# Nanobody design against a Psychromonas peroxiredoxin family protein

The target is a peroxiredoxin family protein from Psychromonas.

Target sequence: MMIKYINADHLQDLMEAKKTCILNIVAAWCTDCTEQAKNVHSFAHSFTEKGISVFQINVQDEKNLFISPLHQQLTCLFGGHGFPRTILIKQGKIVDADNIEVISKKQLAQLADKFKKQLNLD

Starting nanobody, numbered sequentially along the chain: QVQLQESGGGLVQPGGSLRLSCAASGDDFKGMLVGWYRQSPGKQRELVATIFGPIPAYHVYSVKGRFTISRENAKNAWYLQMNSLKPEDTGVYYCHAYRRGMEESWGQGTQVTVSS

Structure prediction before any mutation:
Amino acid sequence: MMIKYINADHLQDLMEAKKTCILNIVAAWCTDCTEQAKNVHSFAHSFTEKGISVFQINVQDEKNLFISPLHQQLTCLFGGHGFPRTILIKQGKIVDADNIEVISKKQLAQLADKFKKQLNLD
Amino acid sequence: QVQLQESGGGLVQPGGSLRLSCAASGDDFKGMLVGWYRQSPGKQRELVATIFGPIPAYHVYSVKGRFTISRENAKNAWYLQMNSLKPEDTGVYYCHAYRRGMEESWGQGTQVTVSS
């Protein structure tokens, strides 16, 4: 409920509409992504309460194999290799895409504080 | 029916330049995700460059600084300017486009040969 799982079509719609949101790019084979999943809902909850949606997209089912050319292109455009990657999008522009392997509850809380400052939220 | 047509390939000496063009028909790809792939002999097709809306264009490391993808929405076209060409750039270059609700579209390919 607090994290909306999306596909590539929905991501294209969000960017075209110049939305402000958080995107978490993951790979189904990635153990760090599985560990992050245990903690990411509380991260998402704090943004959803402020009207900022948190989306997640899976780009690889098997290691080093993108689901499609489209998934590869989106991964590359939104910061490149490294999963999980947590990205701040503001008005359809990538503002912060350098958050790789932010996994623990503490690390995600620190990231939430960082993003809230970048979005001017209290 | 969506059709993509590449042009601009050919034979060129190392250090030379080529400009590939992709013309799209049958639909409008303004602001959509588009790109270029290539296939070298004996290898799988690989991404070269891609562009999507206002997001800065992406170029793979091996071509960054030498190749530039661009798009011209008014002509429903995108381009690959290829400078400082090397023999390892030899291959068939494909334009690629994706539009929501449709299968990915590919061109037929244009040969680029870089040889001394």

All structures and effects described here are computed predictions, not measurements.

## CDR3 side chains

Each mutant is compared with the reference, the best design so far, which at first is the starting nanobody. The swap Y98->I in CDR3 gives a large predicted loss. Tyrosine hydrogen-bonds to target D9 and packs against D9 and L70. Isoleucine touches target P69 and L70, but it is shorter, has no hydroxyl and loses D9, which probably accounts for much of the cost.

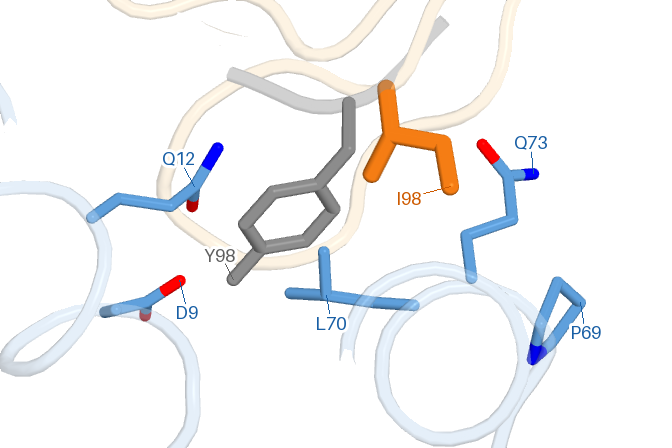
Y98->I near target D9, P69 and L70, with the old side chain gray, the new one orange and target residues blue. Here and below, any dashes link polar atoms that lie close in one sampled model; the discussion ignores those that don't recur across predictions.

With R100->K, also in CDR3, predicted affinity is about unchanged, and the reference keeps arginine. Both side chains lie against target D9 and form a salt bridge with D13. Either long, positive residue seems able to serve this acidic patch.

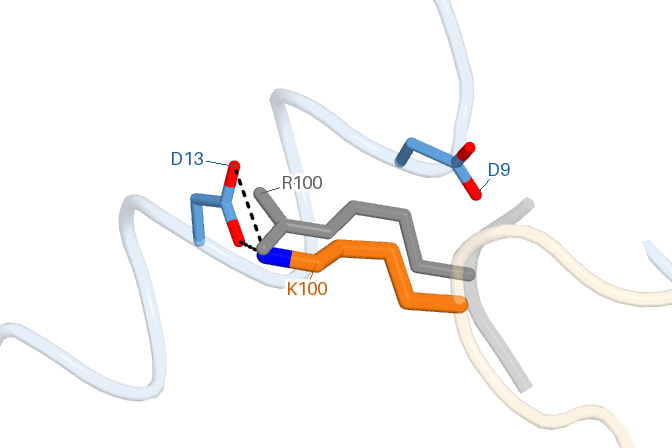
R100->K beside target D9 and D13.

## Hydrophobic and polar contacts of CDR2 and CDR3

In CDR2, F52->I is predicted to destabilize the complex severely. Phenylalanine rests on target Q12, M15, L74 and L77, a mostly hydrophobic surface spanning two helices. The mutant cannot be placed on the target with confidence, so its contacts are unknown. A smaller, branched side chain may be unable to cover the same area as the flat ring.

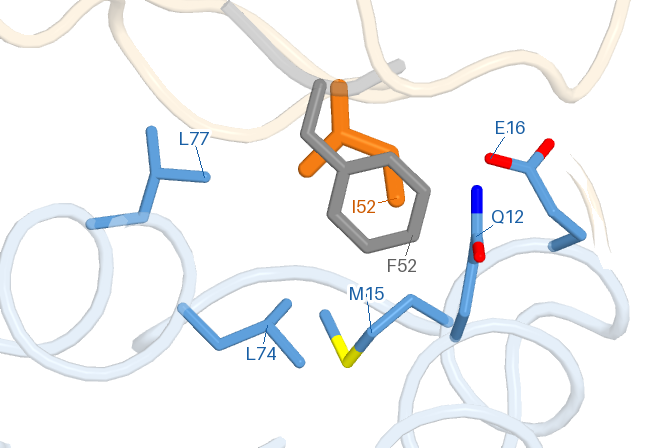
F52->I with target Q12, M15, L74 and L77.

A large predicted loss follows from T50->I in the same loop. Both residues pack against target Q73 and L77, but only threonine hydrogen-bonds to Q73. Binder L33 also loses contact with target L70 and L74. The hydroxyl probably matters because a glutamine amide enclosed in an interface needs polar partners, and isoleucine's extra bulk may disturb its neighbors.

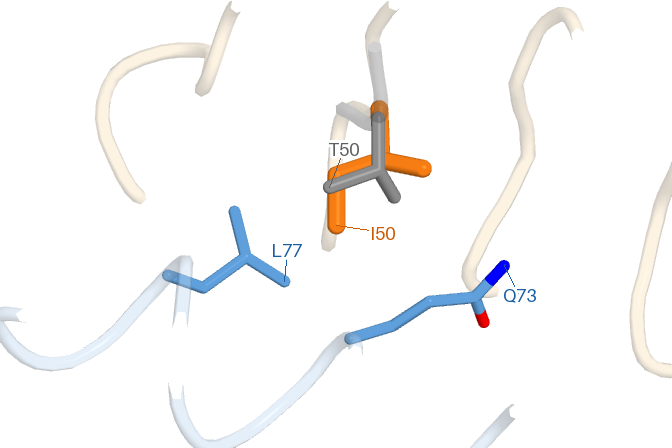
T50->I next to target Q73 and L77.

Back in CDR3, R100->E is expected to hurt a great deal. The salt bridge to target D13 disappears, the binder shifts on the target, and glutamate only grazes N7, A8, L70 and H71. Since lysine is tolerated here, charge is the likely explanation: a carboxylate would be repelled by target D9 and D13.

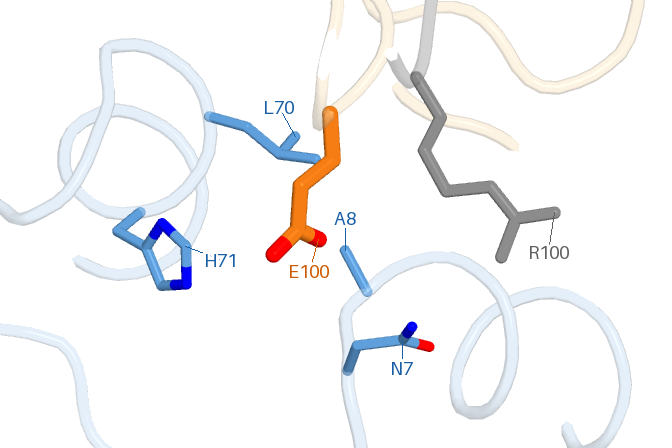
R100->E near target N7, A8, L70 and H71, with the old binder laid onto the new pose.

## The CDR1 and CDR2 loops

Predicted affinity is higher with P54->N in CDR2, and this mutant becomes the reference. Proline only brushes target G92, and asparagine makes no consistent contact, so the contacts do not explain the gain. Removing proline's ring may let the loop adopt a more suitable shape.

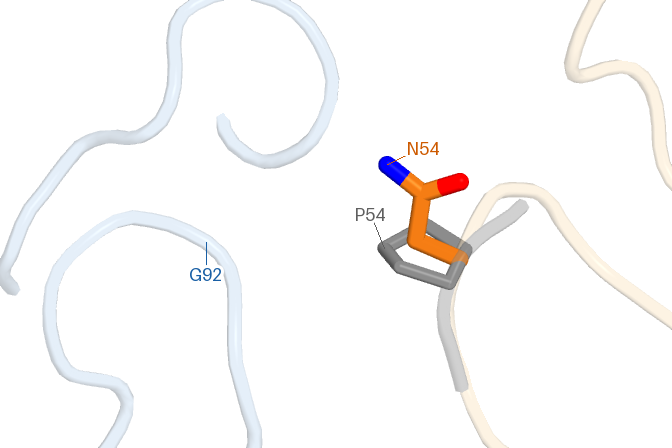
P54->N near target G92.

The CDR1 swap M32->R has essentially no predicted effect and is not carried forward. Methionine lies against target Q12, while arginine makes only glancing contact with Q12 and E16. No salt bridge forms, which suggests that simply placing a positive charge near an acidic residue is not enough.

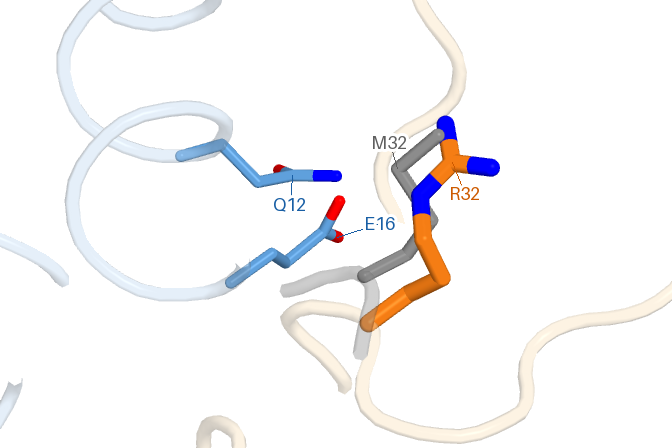
M32->R with target Q12 and E16.

G53->I, in CDR2, is predicted to stabilize the complex and joins N54 in the reference. Glycine has no lasting contact, whereas isoleucine packs against target E16, presumably along its nonpolar stem. Binder N54 now hydrogen-bonds to the backbone of target M15. In CDR3, R100 gains contact with target Q12 and M102 with target A8, although binder L33 lets go of target L70. The benefit may come both from new packing and from a loop that holds N54 in a useful position.

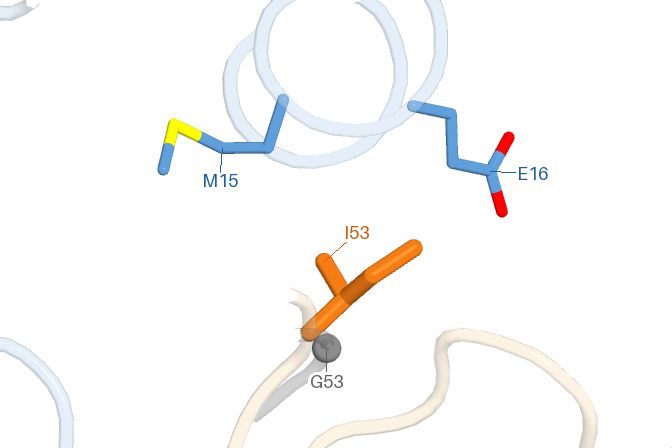
G53->I beside target M15 and E16.

Predicted affinity is lower for G35->S in CDR1. Glycine hardly reaches target Q73, and serine adds a hydrogen bond to it. However, framework residue Y37 loses its packing and backbone hydrogen bond with target P69, and the backbone of binder G31 loses its bond to target Q12. Q73 already has polar partners, so another may not repay the disturbance.

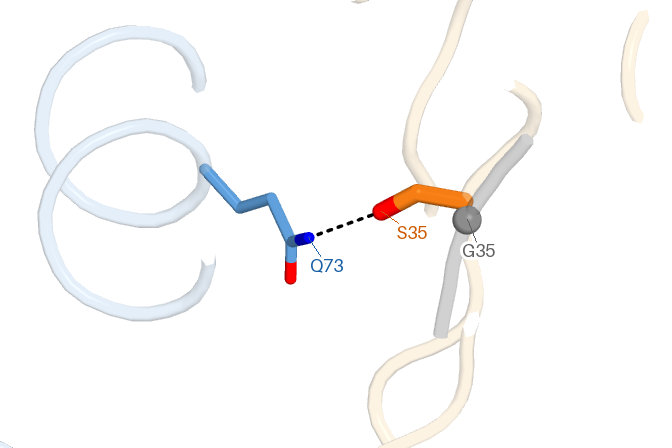
G35->S next to target Q73.

Adding a hydroxyl in CDR2 through F52->Y brings a predicted loss. In the current reference, phenylalanine contacts target L11, Q12, L77 and F78. Tyrosine touches Q12 and M15 instead, and binder N54 loses its bond to the M15 backbone. Together with the isoleucine mutant, this suggests that the site prefers an aromatic ring with no polar tip.

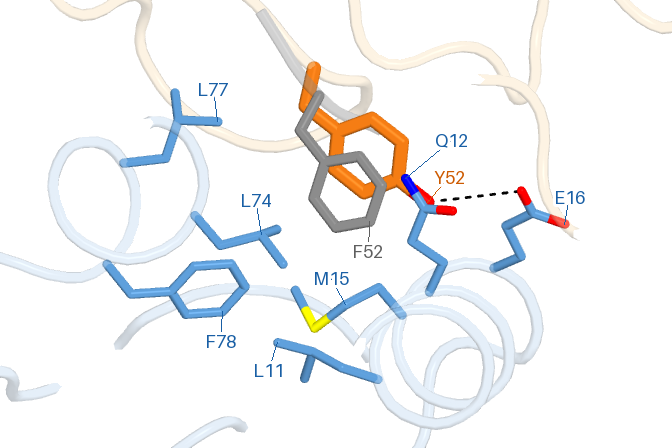
F52->Y among target L11, Q12, M15, L77 and F78.

The nearby swap N54->L is expected to hurt badly. Asparagine hydrogen-bonds to the backbone of target M15, which a leucine side chain cannot do, and the mutant yields no reliable binding arrangement. The missing bond may be only part of the reason, because the earlier proline also lacked it and still gave a modelled complex. Leucine may also fit this loop poorly.

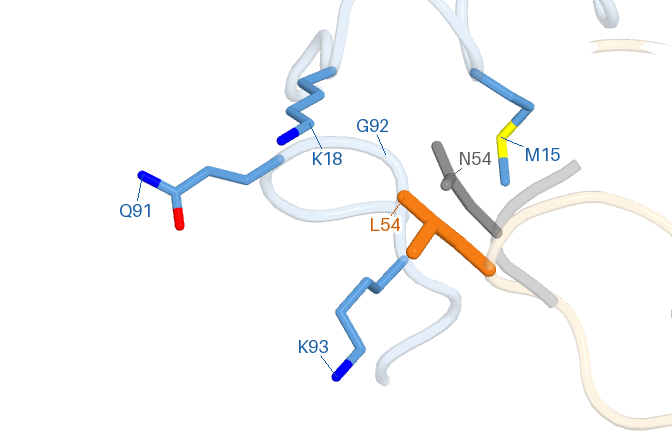
N54->L near target M15, K18, G92 and K93.

## Contacts along the target's helices

Shortening a CDR3 side chain with E104->D is predicted to destabilize the complex. Glutamate hydrogen-bonds to target S68 and to the backbone of L70, and it also packs against L70. Aspartate has the same charge but only skims S68, P69 and L70. Reach appears to matter, since the carboxylate must get to the start of this helix, where free backbone NH groups typically welcome an acceptor.

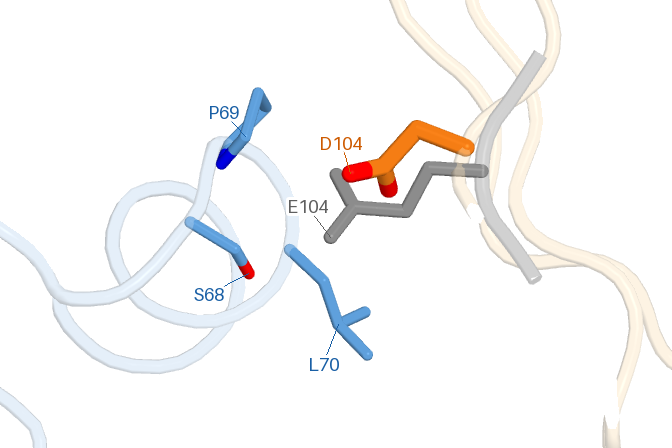
E104->D at target S68, P69 and L70.

For L33->A in CDR1, predicted affinity is much lower. Leucine packs against target Q73, L74 and L77, while alanine scarcely reaches L70 and Q73. Binder T50 also loses its hydrogen bond to target Q73, and binder F52 its contact with target F78. A methyl group probably leaves a gap in the hydrophobic center and gives these neighbors less support.

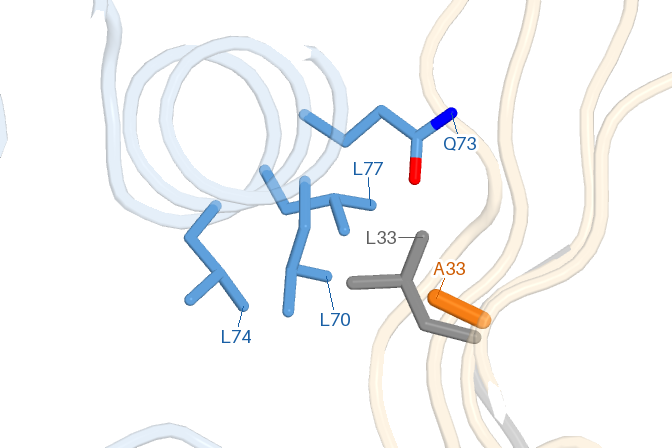
L33->A facing target L70, Q73, L74 and L77.

The CDR3 swap Y98->L produces a large predicted loss. In the reference, tyrosine packs against target A8 and L70 and hydrogen-bonds to both the side chain and backbone of D9. Leucine retains only L70. As with isoleucine, hydrophobic contact alone seems a poor substitute for a residue that links two helices. Neither mutant separates the value of the ring from that of the hydroxyl.

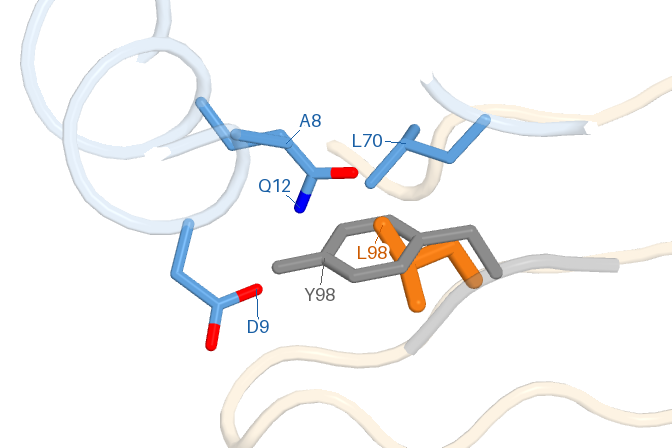
Y98->L with target A8, D9, Q12 and L70.

In CDR2, Y58->P is predicted to destabilize the complex strongly. Tyrosine lies against target C76 and L77, and proline makes no persistent contact. Binder Y37 also loses its packing with target P69 and its hydrogen bond to Q72. Proline both removes the aromatic surface and restricts the backbone, and either change could contribute.

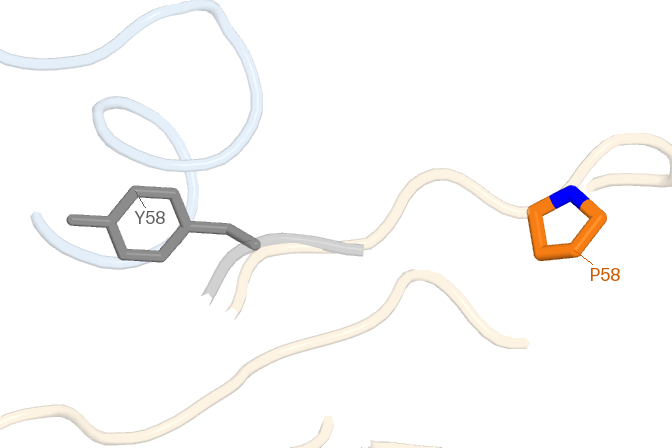
Y58->P with the old binder laid onto the new pose and no target residue close enough to be drawn.

E104->S in CDR3 is expected to hurt. Glutamate's hydrogen bonds to target S68 and the L70 backbone vanish, as does its packing on L70, and serine finds no stable contact. Binder Y37 also loses its bond to target Q73. Serine and aspartate are both polar and both shorter than glutamate, which supports the inference that this position needs length.

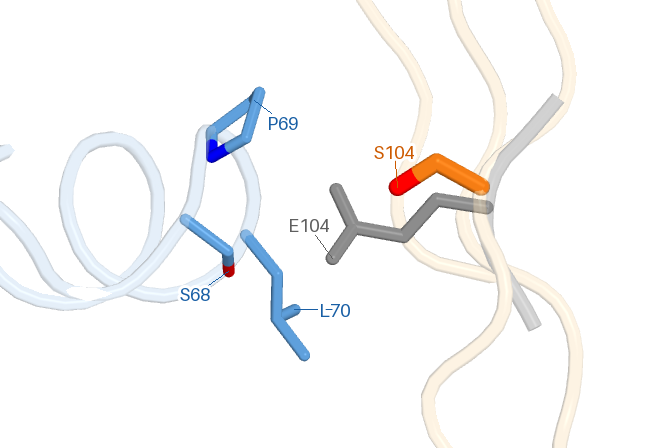
E104->S near target S68, P69 and L70.

## The whole interface

The best design carries two swaps, P54->N and G53->I. Its predicted affinity is much higher than that of the starting nanobody, and its interface is modelled with confidence.

Final nanobody: QVQLQESGGGLVQPGGSLRLSCAASGDDFKGMLVGWYRQSPGKQRELVATIFINIPAYHVYSVKGRFTISRENAKNAWYLQMNSLKPEDTGVYYCHAYRRGMEESWGQGTQVTVSS

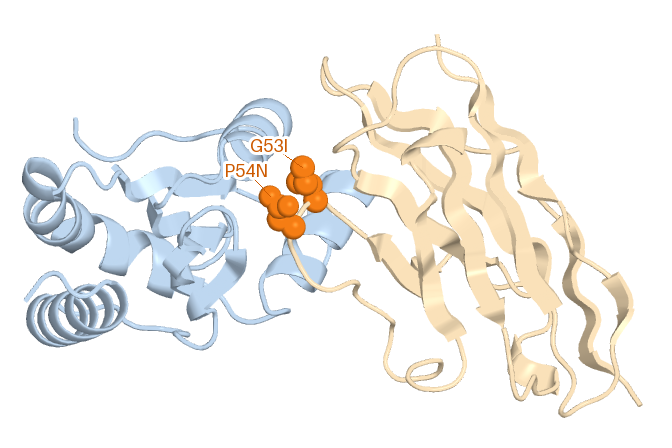
The final complex, with the target pale blue, the binder pale orange and the side chains that differ from the start as orange spheres.

The predictions favor hydrophobic coverage of the target surface around L74, L77 and F78. This comes from leucine at binder position 33 and phenylalanine at 52, with Y58 extending the contact to target C76. Target Q73 is met by hydrogen bonds from binder T50, Y37 and H96, although only T50 is tested directly.

Around this center, the predictions favor polar side chains with suitable reach and charge: tyrosine at binder 98 for target D9, arginine or lysine at 100 for target D13, and glutamate at 104 for target S68 and the L70 backbone. In CDR2, they favor isoleucine at 53 against target E16, alongside asparagine at 54 bonding to the backbone of target M15.

They disfavor a negative charge at binder 100, smaller side chains at 33 or 104, and aliphatic replacements at 50, 52, 54 or 98. Also best avoided are an added hydroxyl at 35 or 52 and proline at 58. A new hydrogen bond can come with a predicted loss, so each swap should be judged along with the neighboring contacts it changes.